# Fitting a nanobody to a DUF35 domain protein

A surface that mixes charged and greasy groups poses a chemical problem: a binder must cover nonpolar patches without stripping water from charges it cannot pair. This site, on a DUF35 domain-containing protein from Mycolicibacterium thermoresistibile, sets glutamates and arginine among tryptophan, valine and proline. All structures and binding effects here are predicted from modeled interfaces, not measured.

Target sequence: MMVDLDARHFSPAARGELWLPRCPRCHRWWWYPTEFGPCCASGYEWVEVPASGHVFTTTEVHRRFVDDFEIPYRVGLVIPDAAPEIRLVVRFRGRPQVGTPVRLDGVATTGAGSALVFAPA

Starting nanobody: QVQLVESGGGLVQAGDSLRLSCAASGRTSSHLGDGWFRQALGKEREFVAVIRSSSGSTYYTDSVKGRFTISRDNAKNTVYLQMNSLKPEDTAVYYCARLLGLTLDPSHWVNDAGYWGQGTQVTVSS

Predicted complex (target, then binder):
Amino acid sequence: MMVDLDARHFSPAARGELWLPRCPRCHRWWWYPTEFGPCCASGYEWVEVPASGHVFTTTEVHRRFVDDFEIPYRVGLVIPDAAPEIRLVVRFRGRPQVGTPVRLDGVATTGAGSALVFAPA
Amino acid sequence: QVQLVESGGGLVQAGDSLRLSCAASGRTSSHLGDGWFRQALGKEREFVAVIRSSSGSTYYTDSVKGRFTISRDNAKNTVYLQMNSLKPEDTAVYYCARLLGLTLDPSHWVNDAGYWGQGTQVTVSS
Repeated sequence: MMVDLDARHFSPAARGELWLPRCPRCHRWWWYPTEFGPCCASGYEWVEVPASGHVFTTTEVHRRFVDDFEIPYRVGLVIPDAAPEIRLVVRFRGRPQVGTPVRLDGVATTGAGSALVFAPA
Repeated sequence: QVQLVESGGGLVQAGDSLRLSCAASGRTSSHLGDGWFRQALGKEREFVAVIRSSSGSTYYTDSVKGRFTISRDNAKNTVYLQMNSLKPEDTAVYYCARLLGLTLDPSHWVNDAGYWGQGTQVTVSS
């Protein structure tokens, strides 16, 4: 079965909940999950974690890659507090600096897909 | 980091009530819920009741629904388990826990605890 990220990840995120996949046997976090499962099981367990993390990288985009985003906009990687081995690709609200705490603040959905939005904590 | 201290256990007769308390102290950190778990002799530790930190929503294992109530006093940083209509089958060591995650399947919530109390014995005689 294909992993349904809209149901497991993005719909919950729109209501402020951060859900992440991990191996049910060794509890290692995975991103992105595949239909073949993690390292030692055939599927993932989905776990709600605190909707917080810190900025790993950030940059400002000045070219229009996504028609529905106002330019310039900020994107980057967040390390979730509960899952330090993964990096989430996100859009940033405001201008948080590398290493600073951030918190999930919704989902930006376009014709090209969905992205988590994180804001300064 | 966080220290959890249970109190309120004891020996009671079937039909009696007990109220367990779990006082949390130490450095504040993000968590999703607080809960009570129990371990009967020769059994694995199991979920009893959980209260979500954000919404206050409560969840109970089937065998205690309608009899046990979990509640939280945020001002005292304390979680309670009111146990009514106690049965001999409720005999166990009761542990409070702070849950750092919440797996979709509640039978796995024992693995989501980041901090545990020392446990308090509850014994229900017939």

Numbering runs sequentially along each chain, without an antibody numbering scheme. Initially, the binder's CDR1 rests on target residues E48 to P50, CDR2 pairs with E48, and CDR3 follows the strand from E45 to E48. Each variant is built on, and compared with, the best design so far.

## L to P at position 102

When L to P at position 102 is modeled, the complex is destabilized. This CDR3 leucine makes a backbone-to-backbone hydrogen bond with target E48, whereas the proline variant has no reliable pose. Proline lacks an amide hydrogen and restricts the backbone, either of which could disturb the pairing.

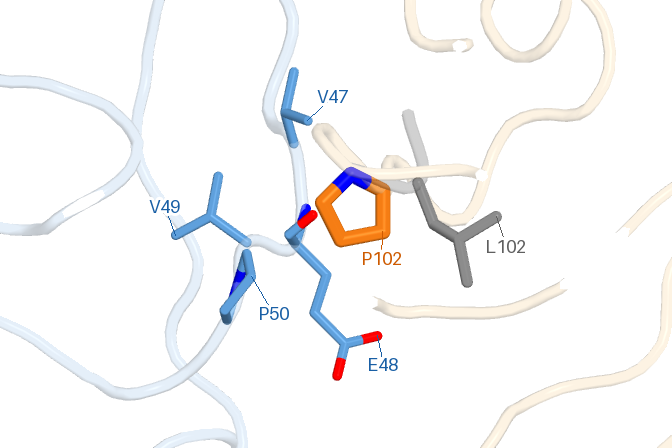
L to P at position 102, laid onto the earlier design's pose near target V47 to P50, with the old side chain gray, the new one orange and target residues blue. Only one of the repeated predictions is pictured each time, with dashes for its possible hydrogen bonds; some don't hold up in repeat predictions, and the text doesn't count them.

## L to T at position 102

Predicted affinity after L to T at position 102 is reduced, again without a dependable pose. Threonine has an amide hydrogen, so a missing donor cannot explain both results. Leucine may support the loop shape that presents the backbone to target E48, and it stays.

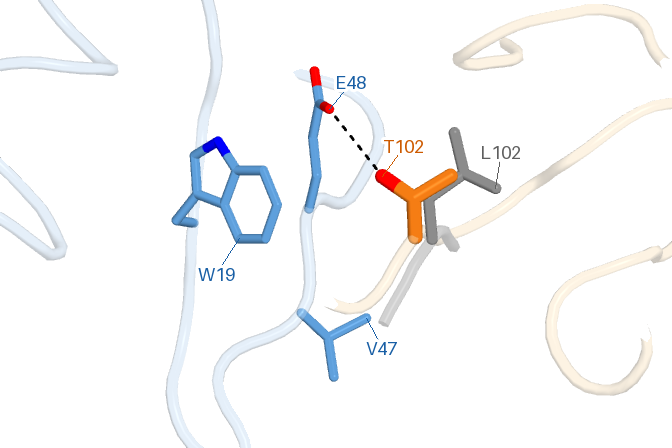
L to T at position 102, with target W19, V47 and E48.

## H to F at position 31

Our model suggests that H to F at position 31 enhances recognition of the target. The CDR1 histidine has no consistent contact, while phenylalanine grazes target P50. Aromatic rings suit proline, though so light a touch may not be the whole explanation. F31 is carried forward.

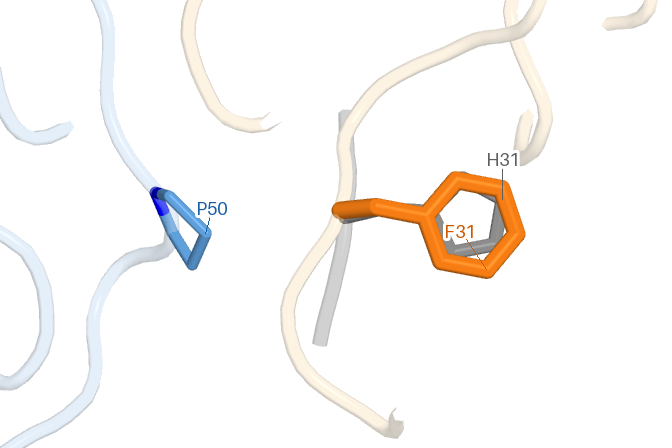
H to F at position 31, with target P50.

## L to R at position 32

For predicted binding, L to R at position 32 is very harmful. The CDR1 leucine lies against target E48, V49 and P50; with arginine, the model finds no convincing pose. Even beside a glutamate, a long, charged side chain seems a poor replacement for compact nonpolar packing.

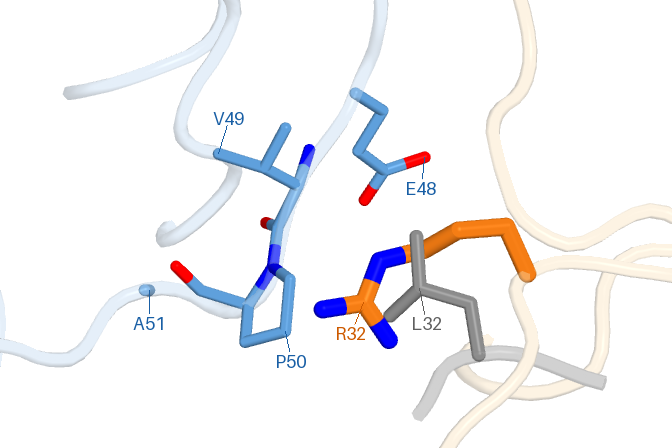
L to R at position 32, with target E48 to A51.

## S to D at position 30

Once S to D at position 30 is introduced, the predicted interaction persists essentially unaltered. Aspartate keeps this CDR1 position against target P50, adding a hydrogen bond to target S52 and a salt bridge to target R103. Meanwhile, binder N111 leaves target H27. The new bonds may only repay the cost of displacing water, and serine stays.

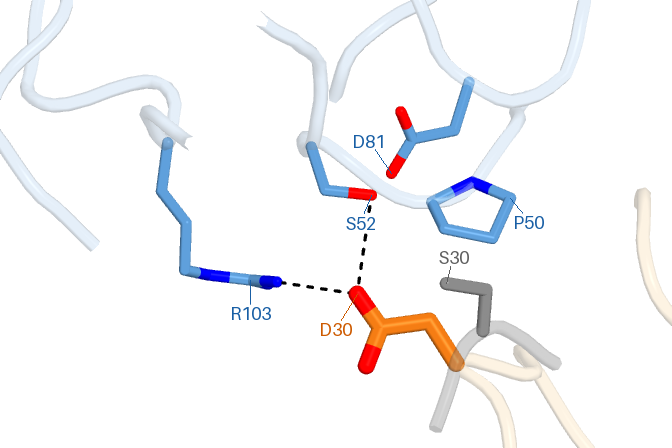
S to D at position 30, with target P50, S52, D81 and R103.

## L to S at position 32

When L to S at position 32 is modeled, the complex is strongly destabilized and its pose becomes uncertain. Small, polar serine probably cannot cover target E48, V49 and P50 as leucine does. Together with the arginine result, this suggests a need for nonpolar bulk.

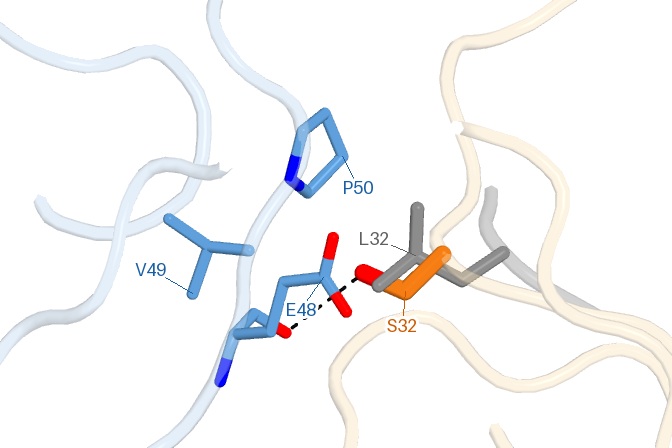
L to S at position 32, with target E48, V49 and P50.

## R to K at position 52 and L to E at position 104

Predicted affinity after R to K at position 52 and L to E at position 104 is greatly improved. In CDR2, lysine keeps arginine's salt bridge to target E48 and also reaches E17. In CDR3, glutamate still lies against target W19 and gains a salt bridge to R8, though leucine's backbone bond to W46 disappears.

Elsewhere, binder S30 gains target D81, while binder L32, H108 and N111 lose contacts with target V49, E45 and H27, respectively. Better charge matching plausibly outweighs these losses, but neither substitution can be credited alone. Both are carried forward.

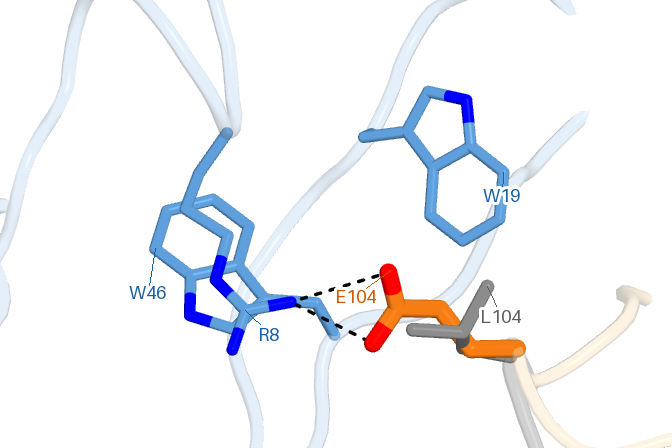
L to E at position 104, with target R8, W19 and W46.

## L to Q at position 32

Our model suggests that L to Q at position 32 hinders recognition. Glutamine hydrogen-bonds to target E48 and packs against E48 and V49, but gives up leucine's contact with P50. Although binder E104 gains the backbone bond to target W46, nonpolar cover of the proline appears to matter more.

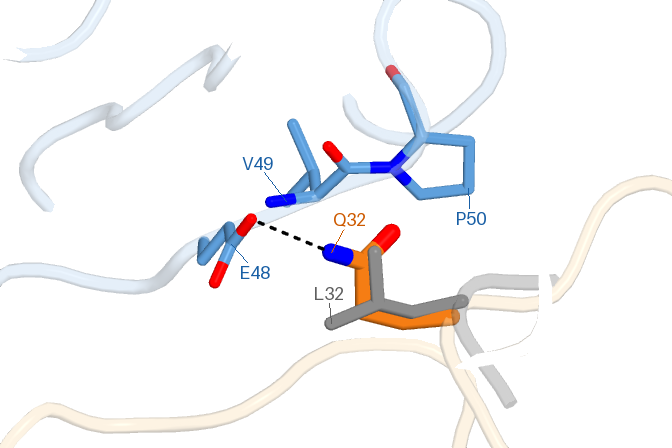
L to Q at position 32, with target E48, V49 and P50.

## F to S at position 31

For predicted binding, F to S at position 31 is harmful. Both residues only brush target P50, so the contacts do not explain the difference. Phenylalanine outperforms histidine and serine alike, perhaps through its nonpolar surface or its effect on CDR1's shape.

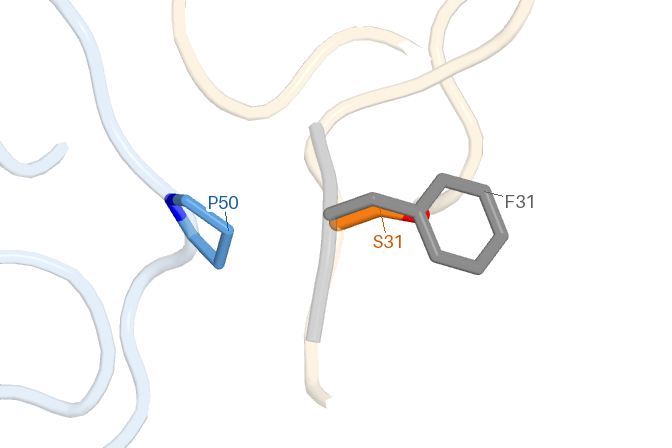
F to S at position 31, with target P50.

## F to H at position 31 and L to F at position 102

Once F to H at position 31 and L to F at position 102 are introduced, the predicted interaction weakens. H31 loses the touch on target P50, while F102 keeps the backbone bond to E48. Binder L32 regains target V49, S30 loses target D81, and E104 trades packing on target W19 for the W46 backbone bond. Undoing the earlier gain at position 31 could explain the decline, leaving F102's effect unknown.

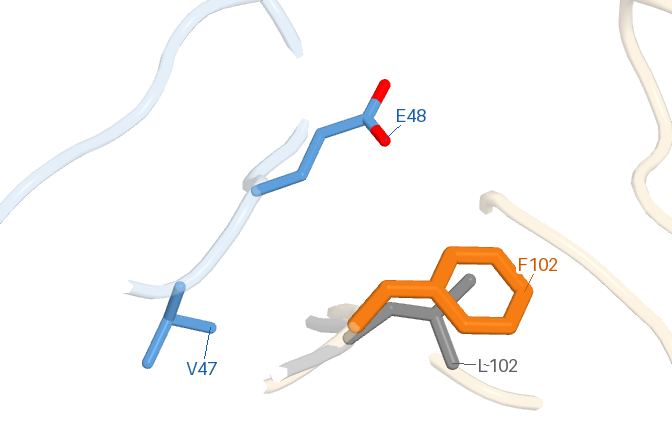
L to F at position 102, with target V47 and E48.

## L to Y at position 32 and E to G at position 104

When L to Y at position 32 and E to G at position 104 are modeled, the complex is strongly destabilized. Tyrosine packs against and hydrogen-bonds to target E48 but abandons P50. Glycine forfeits the salt bridge to target R8 and merely skims W19 and W46. Either loss could be responsible, and neither substitution is kept.

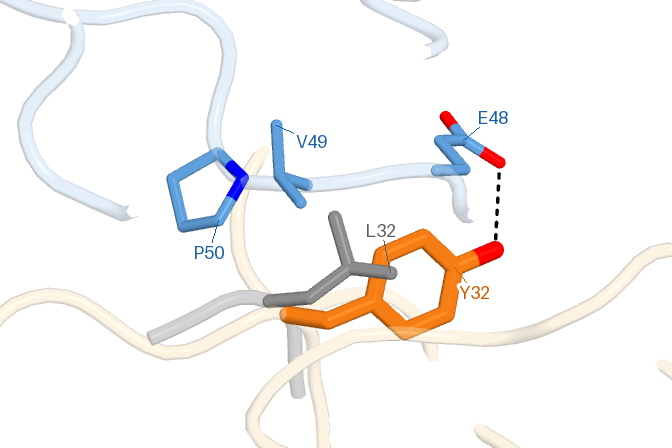
L to Y at position 32, with target E48, V49 and P50.

## S to H at position 30 and L to Y at position 102

Predicted affinity after S to H at position 30 and L to Y at position 102 is sharply reduced. Histidine retains target P50 but loses D81. Tyrosine keeps the backbone bond to target E48 and adds packing there. Binder L32 regains target V49, and E104 again exchanges target W19 for W46. These shifts do not clearly explain so large a drop or show which substitution causes it.

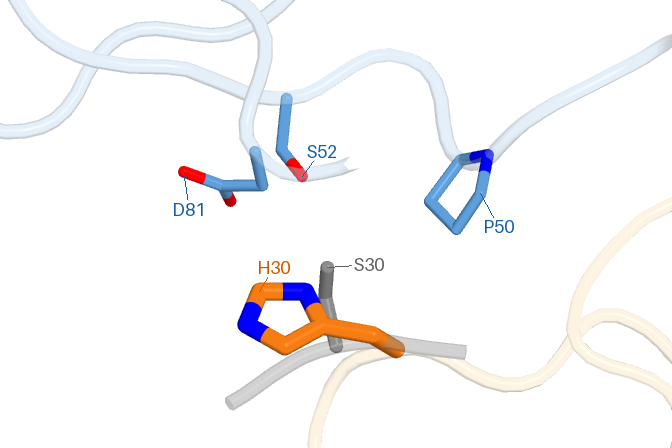
S to H at position 30, with target P50, S52 and D81.

## L to P at position 102, with F31, K52 and E104 present

Our model suggests that L to P at position 102 severely hinders recognition in this background. Leucine's backbone bond to target E48 again gives way to an unreliable pose. The gains elsewhere apparently cannot compensate for disturbing this stretch of CDR3.

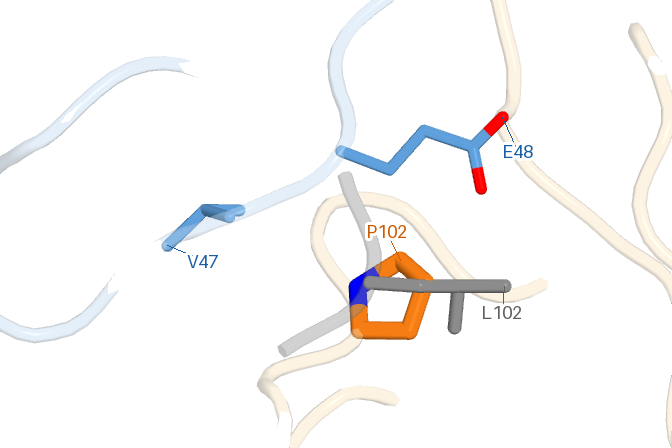
L to P at position 102, with target V47 and E48.

## T to P at position 103

For predicted binding, T to P at position 103 is beneficial. In the best design so far, this CDR3 threonine only skims target W19, R22 and E45 to V47. Proline settles against E45 and V47, while binder E104 recovers the backbone bond to target W46 and binder H108 its hydrogen bond to target E45. The ring may hold the loop in a shape that suits the strand. P103 is carried forward.

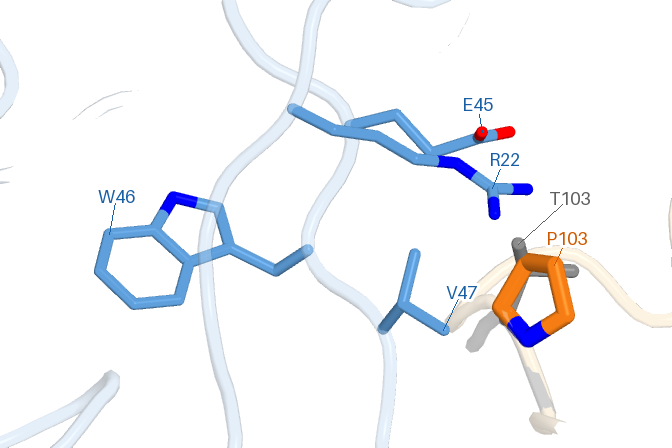
T to P at position 103, with target R22, E45, W46 and V47.

## S to D at position 30, with P103 present

Once S to D at position 30 is introduced here, the predicted interaction is about the same. Serine now packs against target P50 and D81 and hydrogen-bonds to target S52 and D81. Aspartate keeps P50 and S52 but swaps D81 for a salt bridge to target R103, while binder L32 regains target V49. This looks like an even exchange, and serine stays.

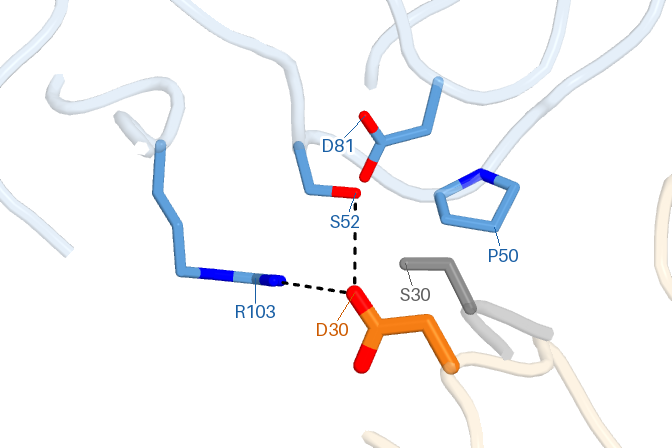
S to D at position 30, with target P50, S52, D81 and R103.

## S to L at position 30 and H to R at position 108

When S to L at position 30 and H to R at position 108 are modeled, the complex is essentially unaffected. Leucine gives up serine's hydrogen bonds and packs against target P50, D81 and A82. In CDR3, arginine replaces histidine's hydrogen bond to target E45 with packing and a salt bridge, and bonds to the backbone of target P24. It also approaches the positive target R22, so gains and penalties may cancel. Neither substitution is kept.

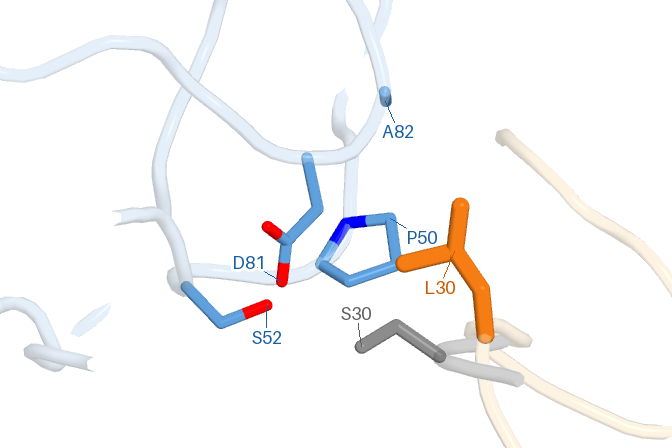
S to L at position 30, with target P50, S52, D81 and A82.

## L to V at position 99

Predicted affinity after L to V at position 99 is improved. Neither residue at this CDR3 position makes lasting contact with the target, although binder L32 regains target V49. The smaller, branched valine may adjust how the loops sit together, but the contacts do not establish a cause. V99 is kept.

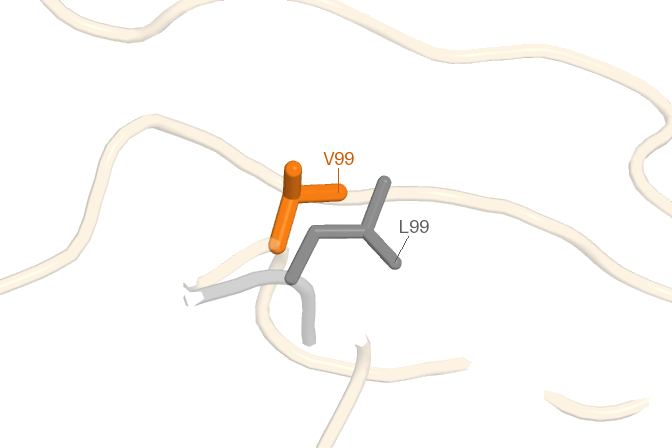
L to V at position 99, with no target residue close enough to be drawn.

## What this target wants from a binder

The best design overall combines F31, K52, V99, P103 and E104. It is predicted to bind far better than the starting nanobody, and its interface is modeled with confidence.

Final sequence: QVQLVESGGGLVQAGDSLRLSCAASGRTSSFLGDGWFRQALGKEREFVAVIKSSSGSTYYTDSVKGRFTISRDNAKNTVYLQMNSLKPEDTAVYYCARVLGLPEDPSHWVNDAGYWGQGTQVTVSS

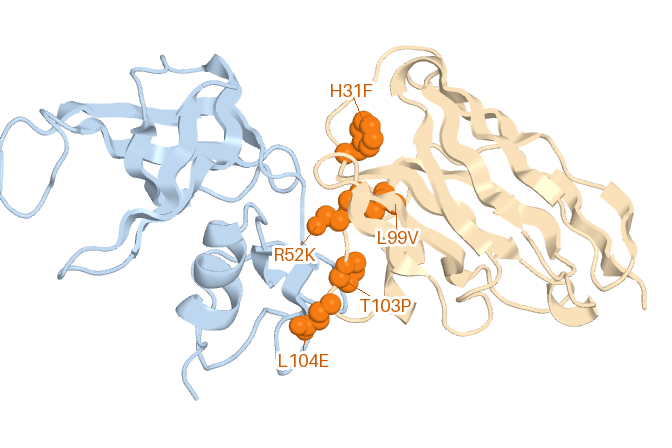
The final complex, with the target pale blue, the binder pale orange and side chains that differ from the start as orange spheres.

The predictions favor a CDR3 that pairs its backbone with the target strand, through L102 at target E48 and E104 at target W46. Between them, rigid P103 covers target E45 and V47, with valine preferred farther back at position 99. In CDR1, they favor leucine at position 32 over target E48 to P50, and phenylalanine beside it at position 31.

Around this core, the favored design matches charges: binder K52 with target E17 and E48, binder E104 with target R8, and binder D112 with target R22. Binder H108 hydrogen-bonds to target E45, and position 30 accepts serine or aspartate about equally.

The predictions argue against polar or charged residues at position 32, histidine or serine at 31, and proline or threonine at 102. Aromatics at 102, tyrosine at 32, histidine at 30 and glycine at 104 are suspect, but appear only in paired substitutions. An added hydrogen bond or salt bridge does not by itself ensure better predicted binding.